Side-chain replacements in a minibinder against a halobacterial DUF6293 protein

The target is a DUF6293 family protein from Halobacteria, possibly a single domain of it.

Target sequence: MERMAVPDRVHVMPVGYENDRLVLPAIELGADRVVLLEPDAGDAGEYAETVRDRLTEAEIAHETVPCDVFDLYESIGTIAELVTAFDEADEEVFVNVASGSKVTAIAGAIACMATDATAYYVRAERYGEDADSVSEGVEAIYELPAYPIERPTREHVAVLAHVAEHEPVTKKRLIAFAEDETLPFIADYEGAGEKGKYRLLERHVVDPLSERGYVAVEDVGRTKRLSVTDSGRNTLRAFSYVLDGD

Starting binder, a helical protein of 69 residues: SEAEIILFEFKERLKKADNPSEAWEMIQEILPVIDEMKSDGDDDEDEELIDEYQDLLFEVLMKLFEVNQ

Co-folded model of the target and the binder:
């Protein structure tokens, strides 16, 4: 192969009360496109307009995506969904965790650890009272090395979504759902009898989700029923994007 | 409060954290505490404590970057 395509470099940047820590890294790191994360309603509009103008002047394509920058799990989900979409388009994704809010910084780092995107932090030359905004200039850019984290599998997210919609649910209904959706944990085990299906459900779904604190099991008479915990709902909000790949 | 005692213990633990695995574990432990406080109410004291926890999360994140350099 004598010719190789170089992937477009896409930067995801939450907007806050500053310009230099967004625009200067975009230029320095050779961004082909910038996705700005902006709240639906916010008082940072003046800063966002300035960032957009400076990106245009630098001939860097850009677009805006609304994001509730104060909701951690929604921010994780928004960023992870963007990263997944760009990765599927064979684009290299970078996430700025210095700009925006402390919530979006945390969310961006988590999303990058759960995907193939690269997180980076930007140290400004001046901060606070020594600057006209929260920061001015760029002193250094630091890449966060990849660090593996456990994220829920697609089939676990599918089960969580089903429990959240129908809770409290019986294990029998979960088995029926898994068979209807041909989920791997049960579809890959041809010929399992009724007791075998319950063991597969316990081993591959209920035990892991319960150990991570995503589901609760209650005894109602002689029947056990599953419901989603607050942690499970937050996990679903952050990782439901994995279901959209169908 | 219990959340204030837990916050102090996390701050002390952060001083000892020397590797990415420890920092990541702290993030996973802090998040449920924040979630619980948010679901319990709209008390002004809870909002200030939530903000302190978010500051702690940010400090943990910054330590993760420093450890990995």
């Amino acid at each position: 192969m004598e010719r190789m395509a170089v992937p477009d470099r896409v930067h995801v940047m939450p907007v806050g009360y500053e310009n230099d820590r967004l625009v200067l890294p975009a230029i320095e790191l050779g961004a082909d496109r910038v996705v700005l994360l902006e709240p639906d309603a916010g008082d940072a509009g003046e800063y966002a307009e300035t960032v957009r103008d400076r990106l245009t002047e630098a001939e860097i394509a850009h677009e805006t995506v609304p994001c509730d920058v104060f909701d951690l799990y929604e921010s994780i989900g928004t960023i992870a969904e963007l990263v997944t979409a760009f990765d599927e388009a064979d684009e290299e994704v970078f996430v700025n965790v210095a700009s925006g809010s402390k919530v979006t910084a945390i969310a961006g780092a988590i999303a990058c650890m759960a995907t193939d995107a690269t997180a980076y932090y930007v140290r400004a030359e001046r901060y606070g009272e020594d600057a006209d905004s929260v920061s001015e200039g760029v002193e250094a850019i630091y890449e966060l090395p990849a660090y593996p984290i456990e994220r829920p599998t697609r089939e676990h997210v599918a089960v969580l979504a089903h429990v959240a919609e129908h809770e409290p649910v019986t294990k029998k209904r979960l088995i029926a759902f898994a068979e209807d959706e041909t989920l791997p944990f049960i579809a890959d085990y041809e010929g399992a009898g009724e007791k075998g299906k319950y063991r597969l459900l316990e081993r591959h779904v209920v035990d892991p989700l319960s150990e991570r604190g995503y589901v609760a099991v209650e005894d109602v008479g002689r029947t056990k029923r599953l419901s989603v915990t607050d942690s499970g709902r937050n996990t679903l909000r952050a990782f439901s994007y994995v279901l959209d790949g169908d | 409060s219990e959340a204030e005692i837990i916050l102090f213990e996390f701050k002390e633990r952060l001083k000892k954290a020397d590797n990415p695995s420890e920092a990541w574990e702290m993030i996973q432990e802090i998040l449920p505490v924040i979630d619980e406080m948010k679901s319990d109410g709209d008390d002004d004291e809870d909002e200030e404590l939530i903000d302190e926890y978010q500051d702690l999360l940010f400090e943990v994140l910054m330590k993760l970057f420093e450890v990995n350099q």

The site spans target helices (including L72, Y73 and much of K102 to M113), strands (around Y121 and Y142 to L144) and loops (including V97, Y147 and I149). Below, residues numbered up to 69 are the binder's, and higher numbers are the target's. All structures and binding changes are computational predictions, not measurements. Each mutant is made from, and compared with, the parent sequence, meaning the best design so far.

1. With L61F in place, predicted binding is weaker than for the parent sequence. L61, in the binder's third helix, rests against target A105 and A109. The mutant cannot be placed reliably on the target, so its contacts are unknown, but a rigid ring may be too bulky where helices approach closely over alanines.

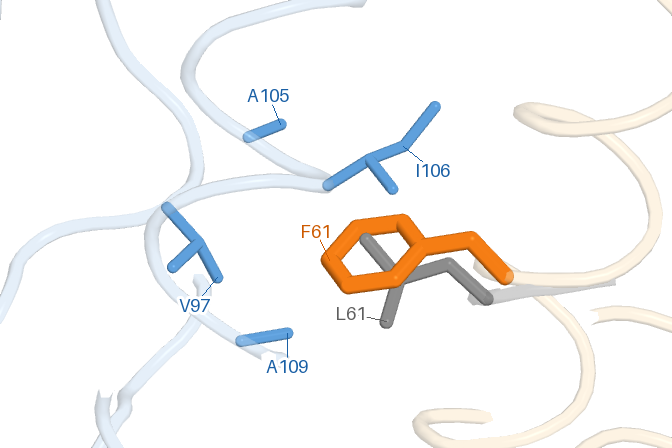
L61F beside target A105, I106 and A109, with the old side chain gray, the new one orange and target residues blue, as in all close-ups. Here and below, any dashes link polar atoms that lie close in one sampled model; a bond that most other predictions lack is treated as absent in the text.

2. In the W24Y/L57A mutant, the modelled hold on the target is weaker. W24, in the second helix, covers target I110, M113, Y147 and I149, while L57, in the third, meets I106. No dependable complex emerges. Both replacements remove nonpolar surface, and either could be responsible.

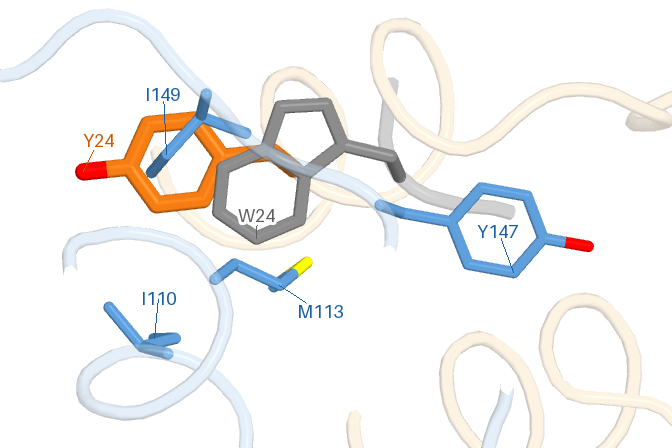
W24Y with target I110, M113, Y147 and I149.

3. According to the structural model, F58T/Q69F decreases binding. F58 lies against target K102 and A105, whereas terminal Q69 has no consistent partner. The mutant's position is uncertain. Threonine offers less surface than phenylalanine and suits helices less well, but its effect cannot be separated from that of Q69F.

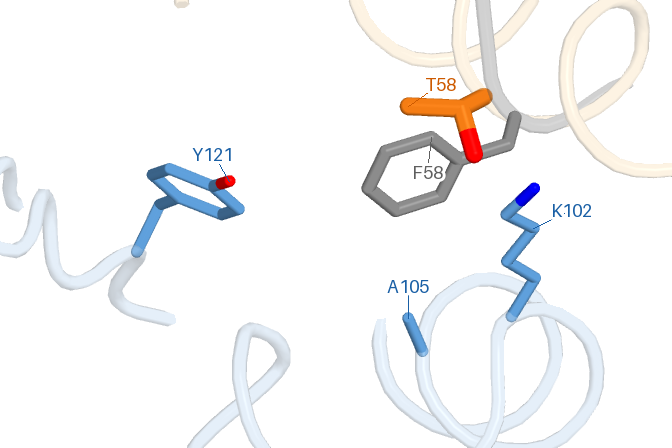
F58T near target K102, A105 and Y121.

4. Predicted binding with P20T/F58H/M62L improves, and this mutant becomes the parent sequence. T20 keeps proline's contact with target Y147, and L62 keeps methionine's with Y121. H58 retains a ring against K102 but no longer reaches A105, and nearby L61 loses A109. These contacts do not explain the gain, and no single replacement can be credited.

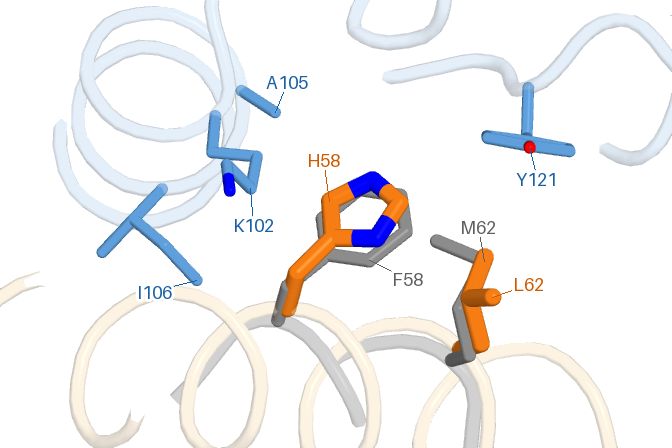
F58H and M62L with target K102, A105, I106 and Y121.

5. The binder with L31E/D35R/F65N is predicted to underperform the parent sequence by a wide margin. In the parent, L31 touches target L72, D35 hydrogen-bonds to Y73 and N234, and F65 nestles among V97 and the strand residues A119 to Y121 and Y142 to L144. The mutant has no trustworthy placement. Making two hydrophobic contacts polar and reversing a hydrogen-bonding charge could each be costly.

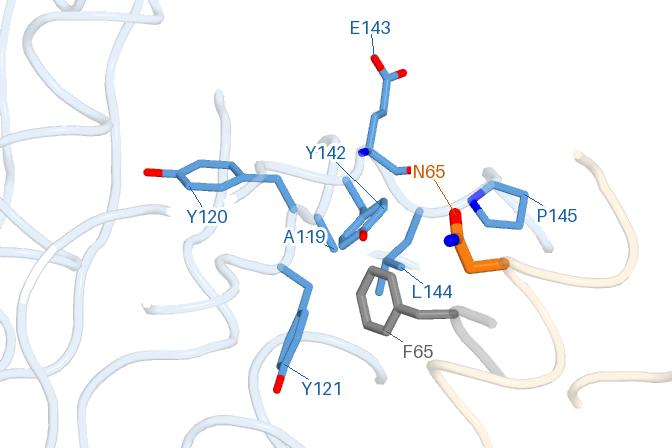
F65N amid target A119 to Y121 and Y142 to P145.

6. If Q54N/H58L/F65M is engineered into this binder, the target is expected to find it a much looser partner. Q54 only grazes target K102 and V103, H58 leans on K102, and F65 sits against the strands. The model settles on no clear arrangement, and this mutant alone cannot show which replacement matters.

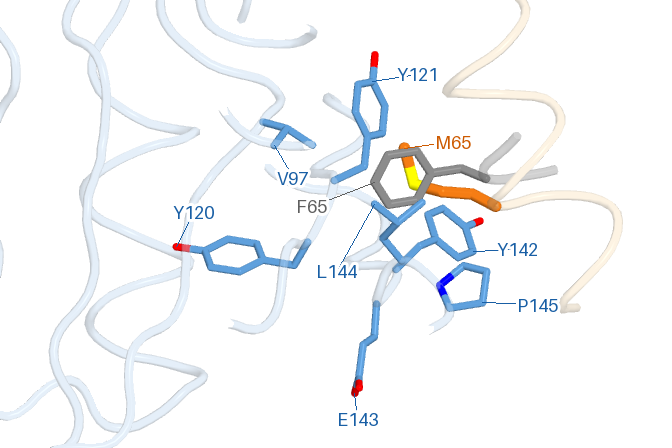
F65M, from Q54N/H58L/F65M, with target V97, Y121, Y142 and L144.

7. With only F65M in place, computed binding is far weaker than for the parent sequence, again without a reliable complex. This replacement could therefore account for the previous loss by itself. Methionine is hydrophobic but slender and flexible, which suggests that the hollow by target V97, Y121 and L144 needs a broad, flat ring.

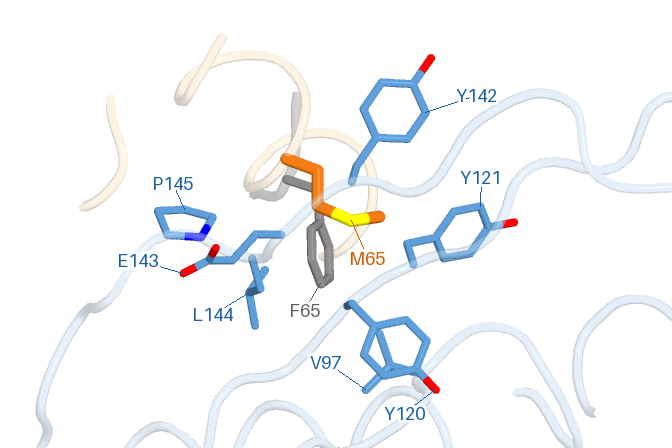
F65M alone, with target V97, Y121, Y142 and L144.

8. In the L62F mutant, the predicted hold on the target is weaker. Phenylalanine still touches target Y121, as leucine and methionine did, but gains no other partner. The contacts leave the loss unexplained, though a flexible aliphatic chain may fit against this tyrosine more easily.

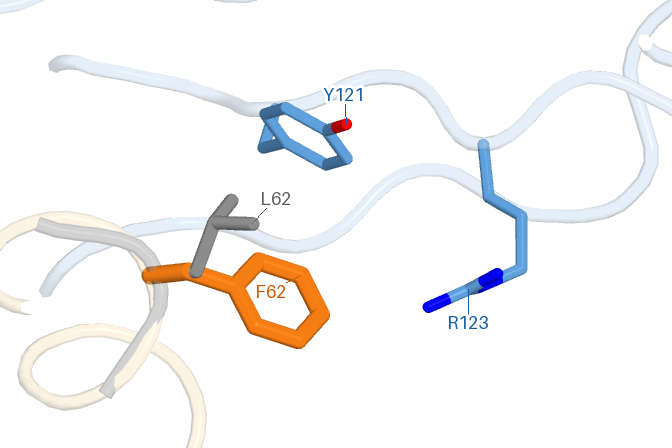
L62F near target Y121 and R123.

9. According to the structural model, L31F greatly decreases binding. L31 meets target L72 from the binder's second helix, and the mutant cannot be positioned with confidence. Since phenylalanine is also hydrophobic, the likely problem is its size or shape.

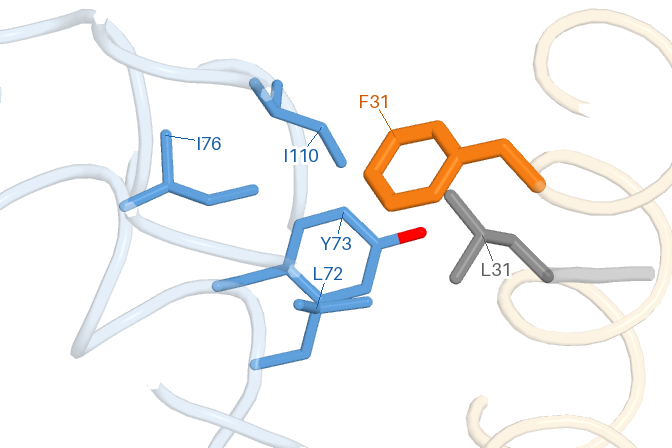
L31F with target L72, Y73, I76 and I110.

10. Modelled binding with H58E/L61N worsens sharply. In the parent sequence, H58 contacts target K102, and L61 contacts A105 and I106. Glutamate could in principle pair with the lysine, but no credible complex forms to show it. Burying polar asparagine against a nonpolar surface is one plausible cause, and losing the ring at 58 is another.

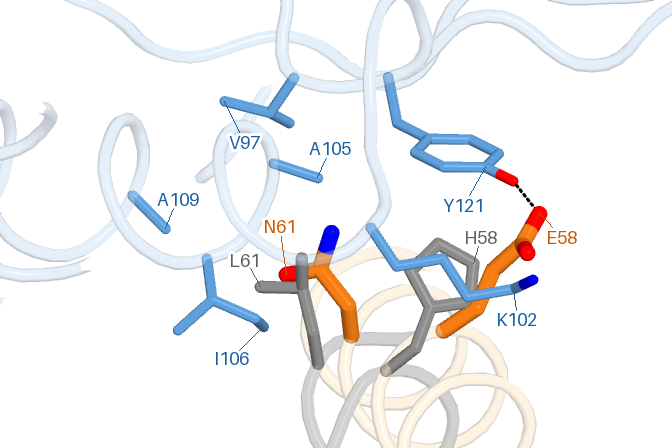
H58E and L61N with target K102, A105, I106 and A109.

11. The binder with Q69L is expected to fall far short of the parent sequence. Q69, unengaged at the start, lies against target Y142 in this parent. The mutant's placement is unresolved. Glutamine's polar tip may suit the exposed chain end better, but the contacts do not explain so large a loss.

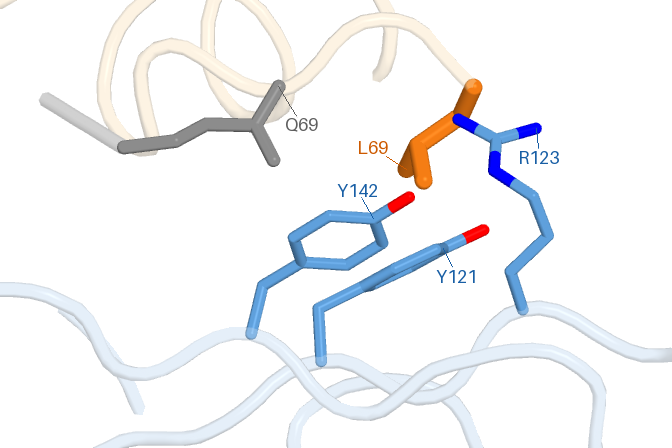
Q69L laid onto the earlier design's pose, near target Y121, R123 and Y142.

12. If L31I is engineered into this binder, the target should, by the model, find it a much tighter partner. The mutant becomes the parent sequence. Isoleucine touches target L72 just as leucine did, so no new partner explains the gain. Together with L31F, this suggests a snug spot that accepts leucine's volume but prefers branching closer to the backbone.

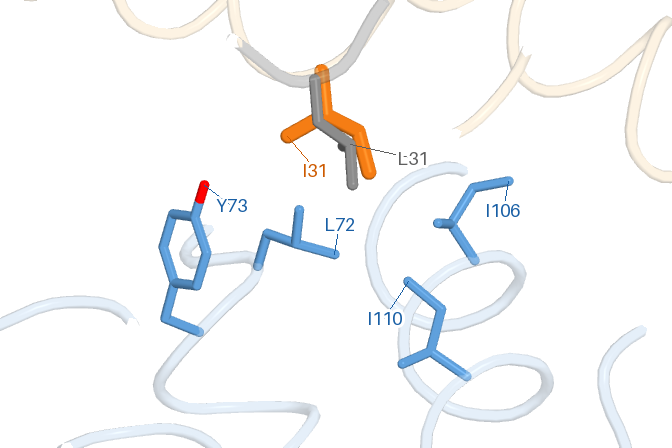
L31I with target L72, Y73, I106 and I110.

13. With L57E/Q69R in place, predicted binding is much weaker than for the parent sequence. L57 sits against target I106 and Q69 against Y142, and the mutant's contacts cannot be established. A carboxylate beside isoleucine is probably unfavorable, but position 69 has already proved sensitive, so either replacement may contribute.

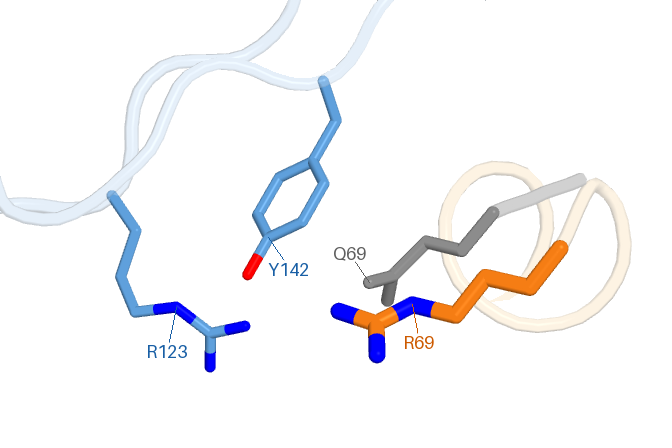
Q69R laid onto the earlier design's pose, near target R123 and Y142.

14. In the D35G mutant, the computed hold on the target is far weaker. In the parent sequence, D35 both rests against target Y73 and hydrogen-bonds to it. No firm placement is found for the mutant. Glycine has no side chain to do either job, and it may also loosen the second helix.

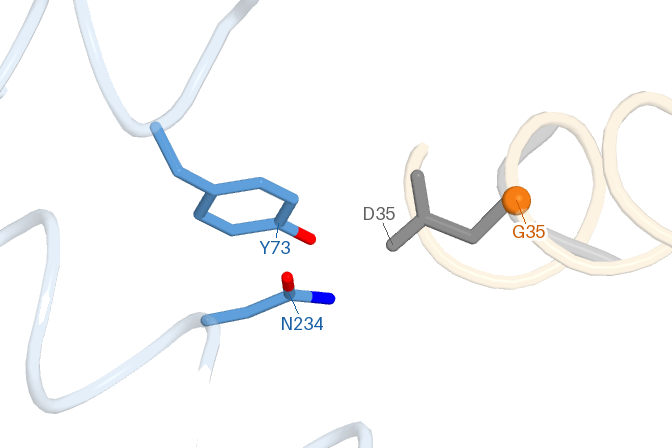
D35G laid onto the earlier design's pose, near target Y73 and N234.

15. According to the structural model, S21K/Q54W increases binding, and both replacements are carried forward. K21, like the serine before it, only skims target Y147. Where Q54 brushed K102 and V103, tryptophan presses against both and also reaches L72 and I106. Its broad ring is the likelier source of the gain, although neither replacement is tested alone.

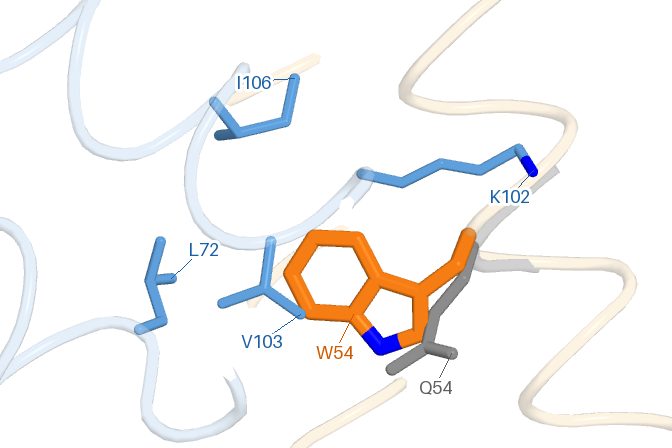
Q54W with target L72, K102, V103 and I106.

16. Predicted binding with Q28F improves, and the replacement is kept. Q28, one helical turn from W24, had no lasting contact with the target. Phenylalanine reaches target I110 and I149, probably helping by covering their hydrophobic surfaces from a previously idle position.

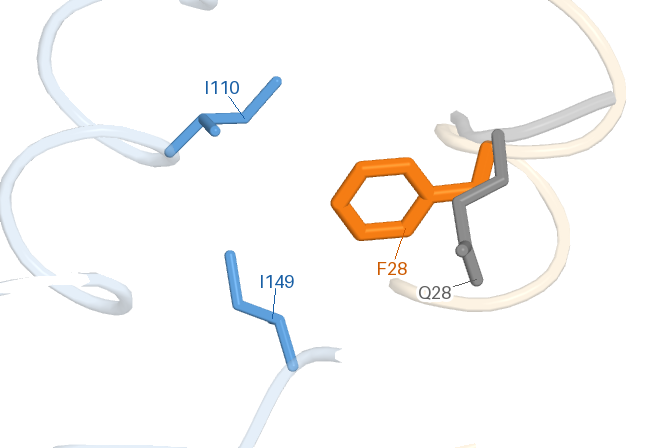
Q28F with target I110 and I149.

The best design overall carries P20T/S21K/Q28F/L31I/Q54W/F58H/M62L. It has a confidently modelled interface and is predicted to bind far better than the starting binder.

Final sequence: SEAEIILFEFKERLKKADNTKEAWEMIFEIIPVIDEMKSDGDDDEDEELIDEYWDLLHEVLLKLFEVNQ

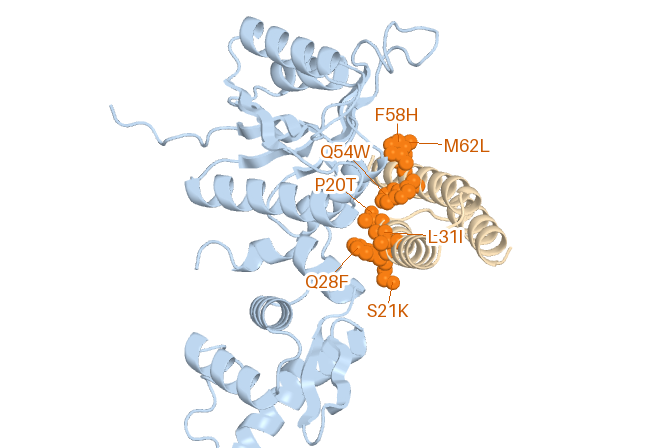
The whole final complex, with the target pale blue, the binder pale orange and side chains that differ from the start as orange spheres.

For this target, the predictions favor a largely hydrophobic face built from two binder helices. Aromatic rings suit the broad patches: F65 against target V97 and the strands, F28 over I110 and I149, and, on less direct evidence, W24 by M113 and Y147 and W54 between L72 and the K102 helix. Aliphatic chains are favored elsewhere: isoleucine at 31 against L72, and leucine at 61 and 62 against A105 and Y121, and probably at 57 against I106.

Around this core, the predictions favor keeping D35 for its hydrogen bond to target Y73 and Q69 beside Y142. H58 and the salt-bridging D55 both meet K102, though neither is tested alone. The changes to avoid are phenylalanine at 31, 61 or 62, loss of the ring at 65, glycine at 35 and leucine at 69. Polar or charged side chains in the hydrophobic core also look unfavorable, although they are tried only alongside other replacements.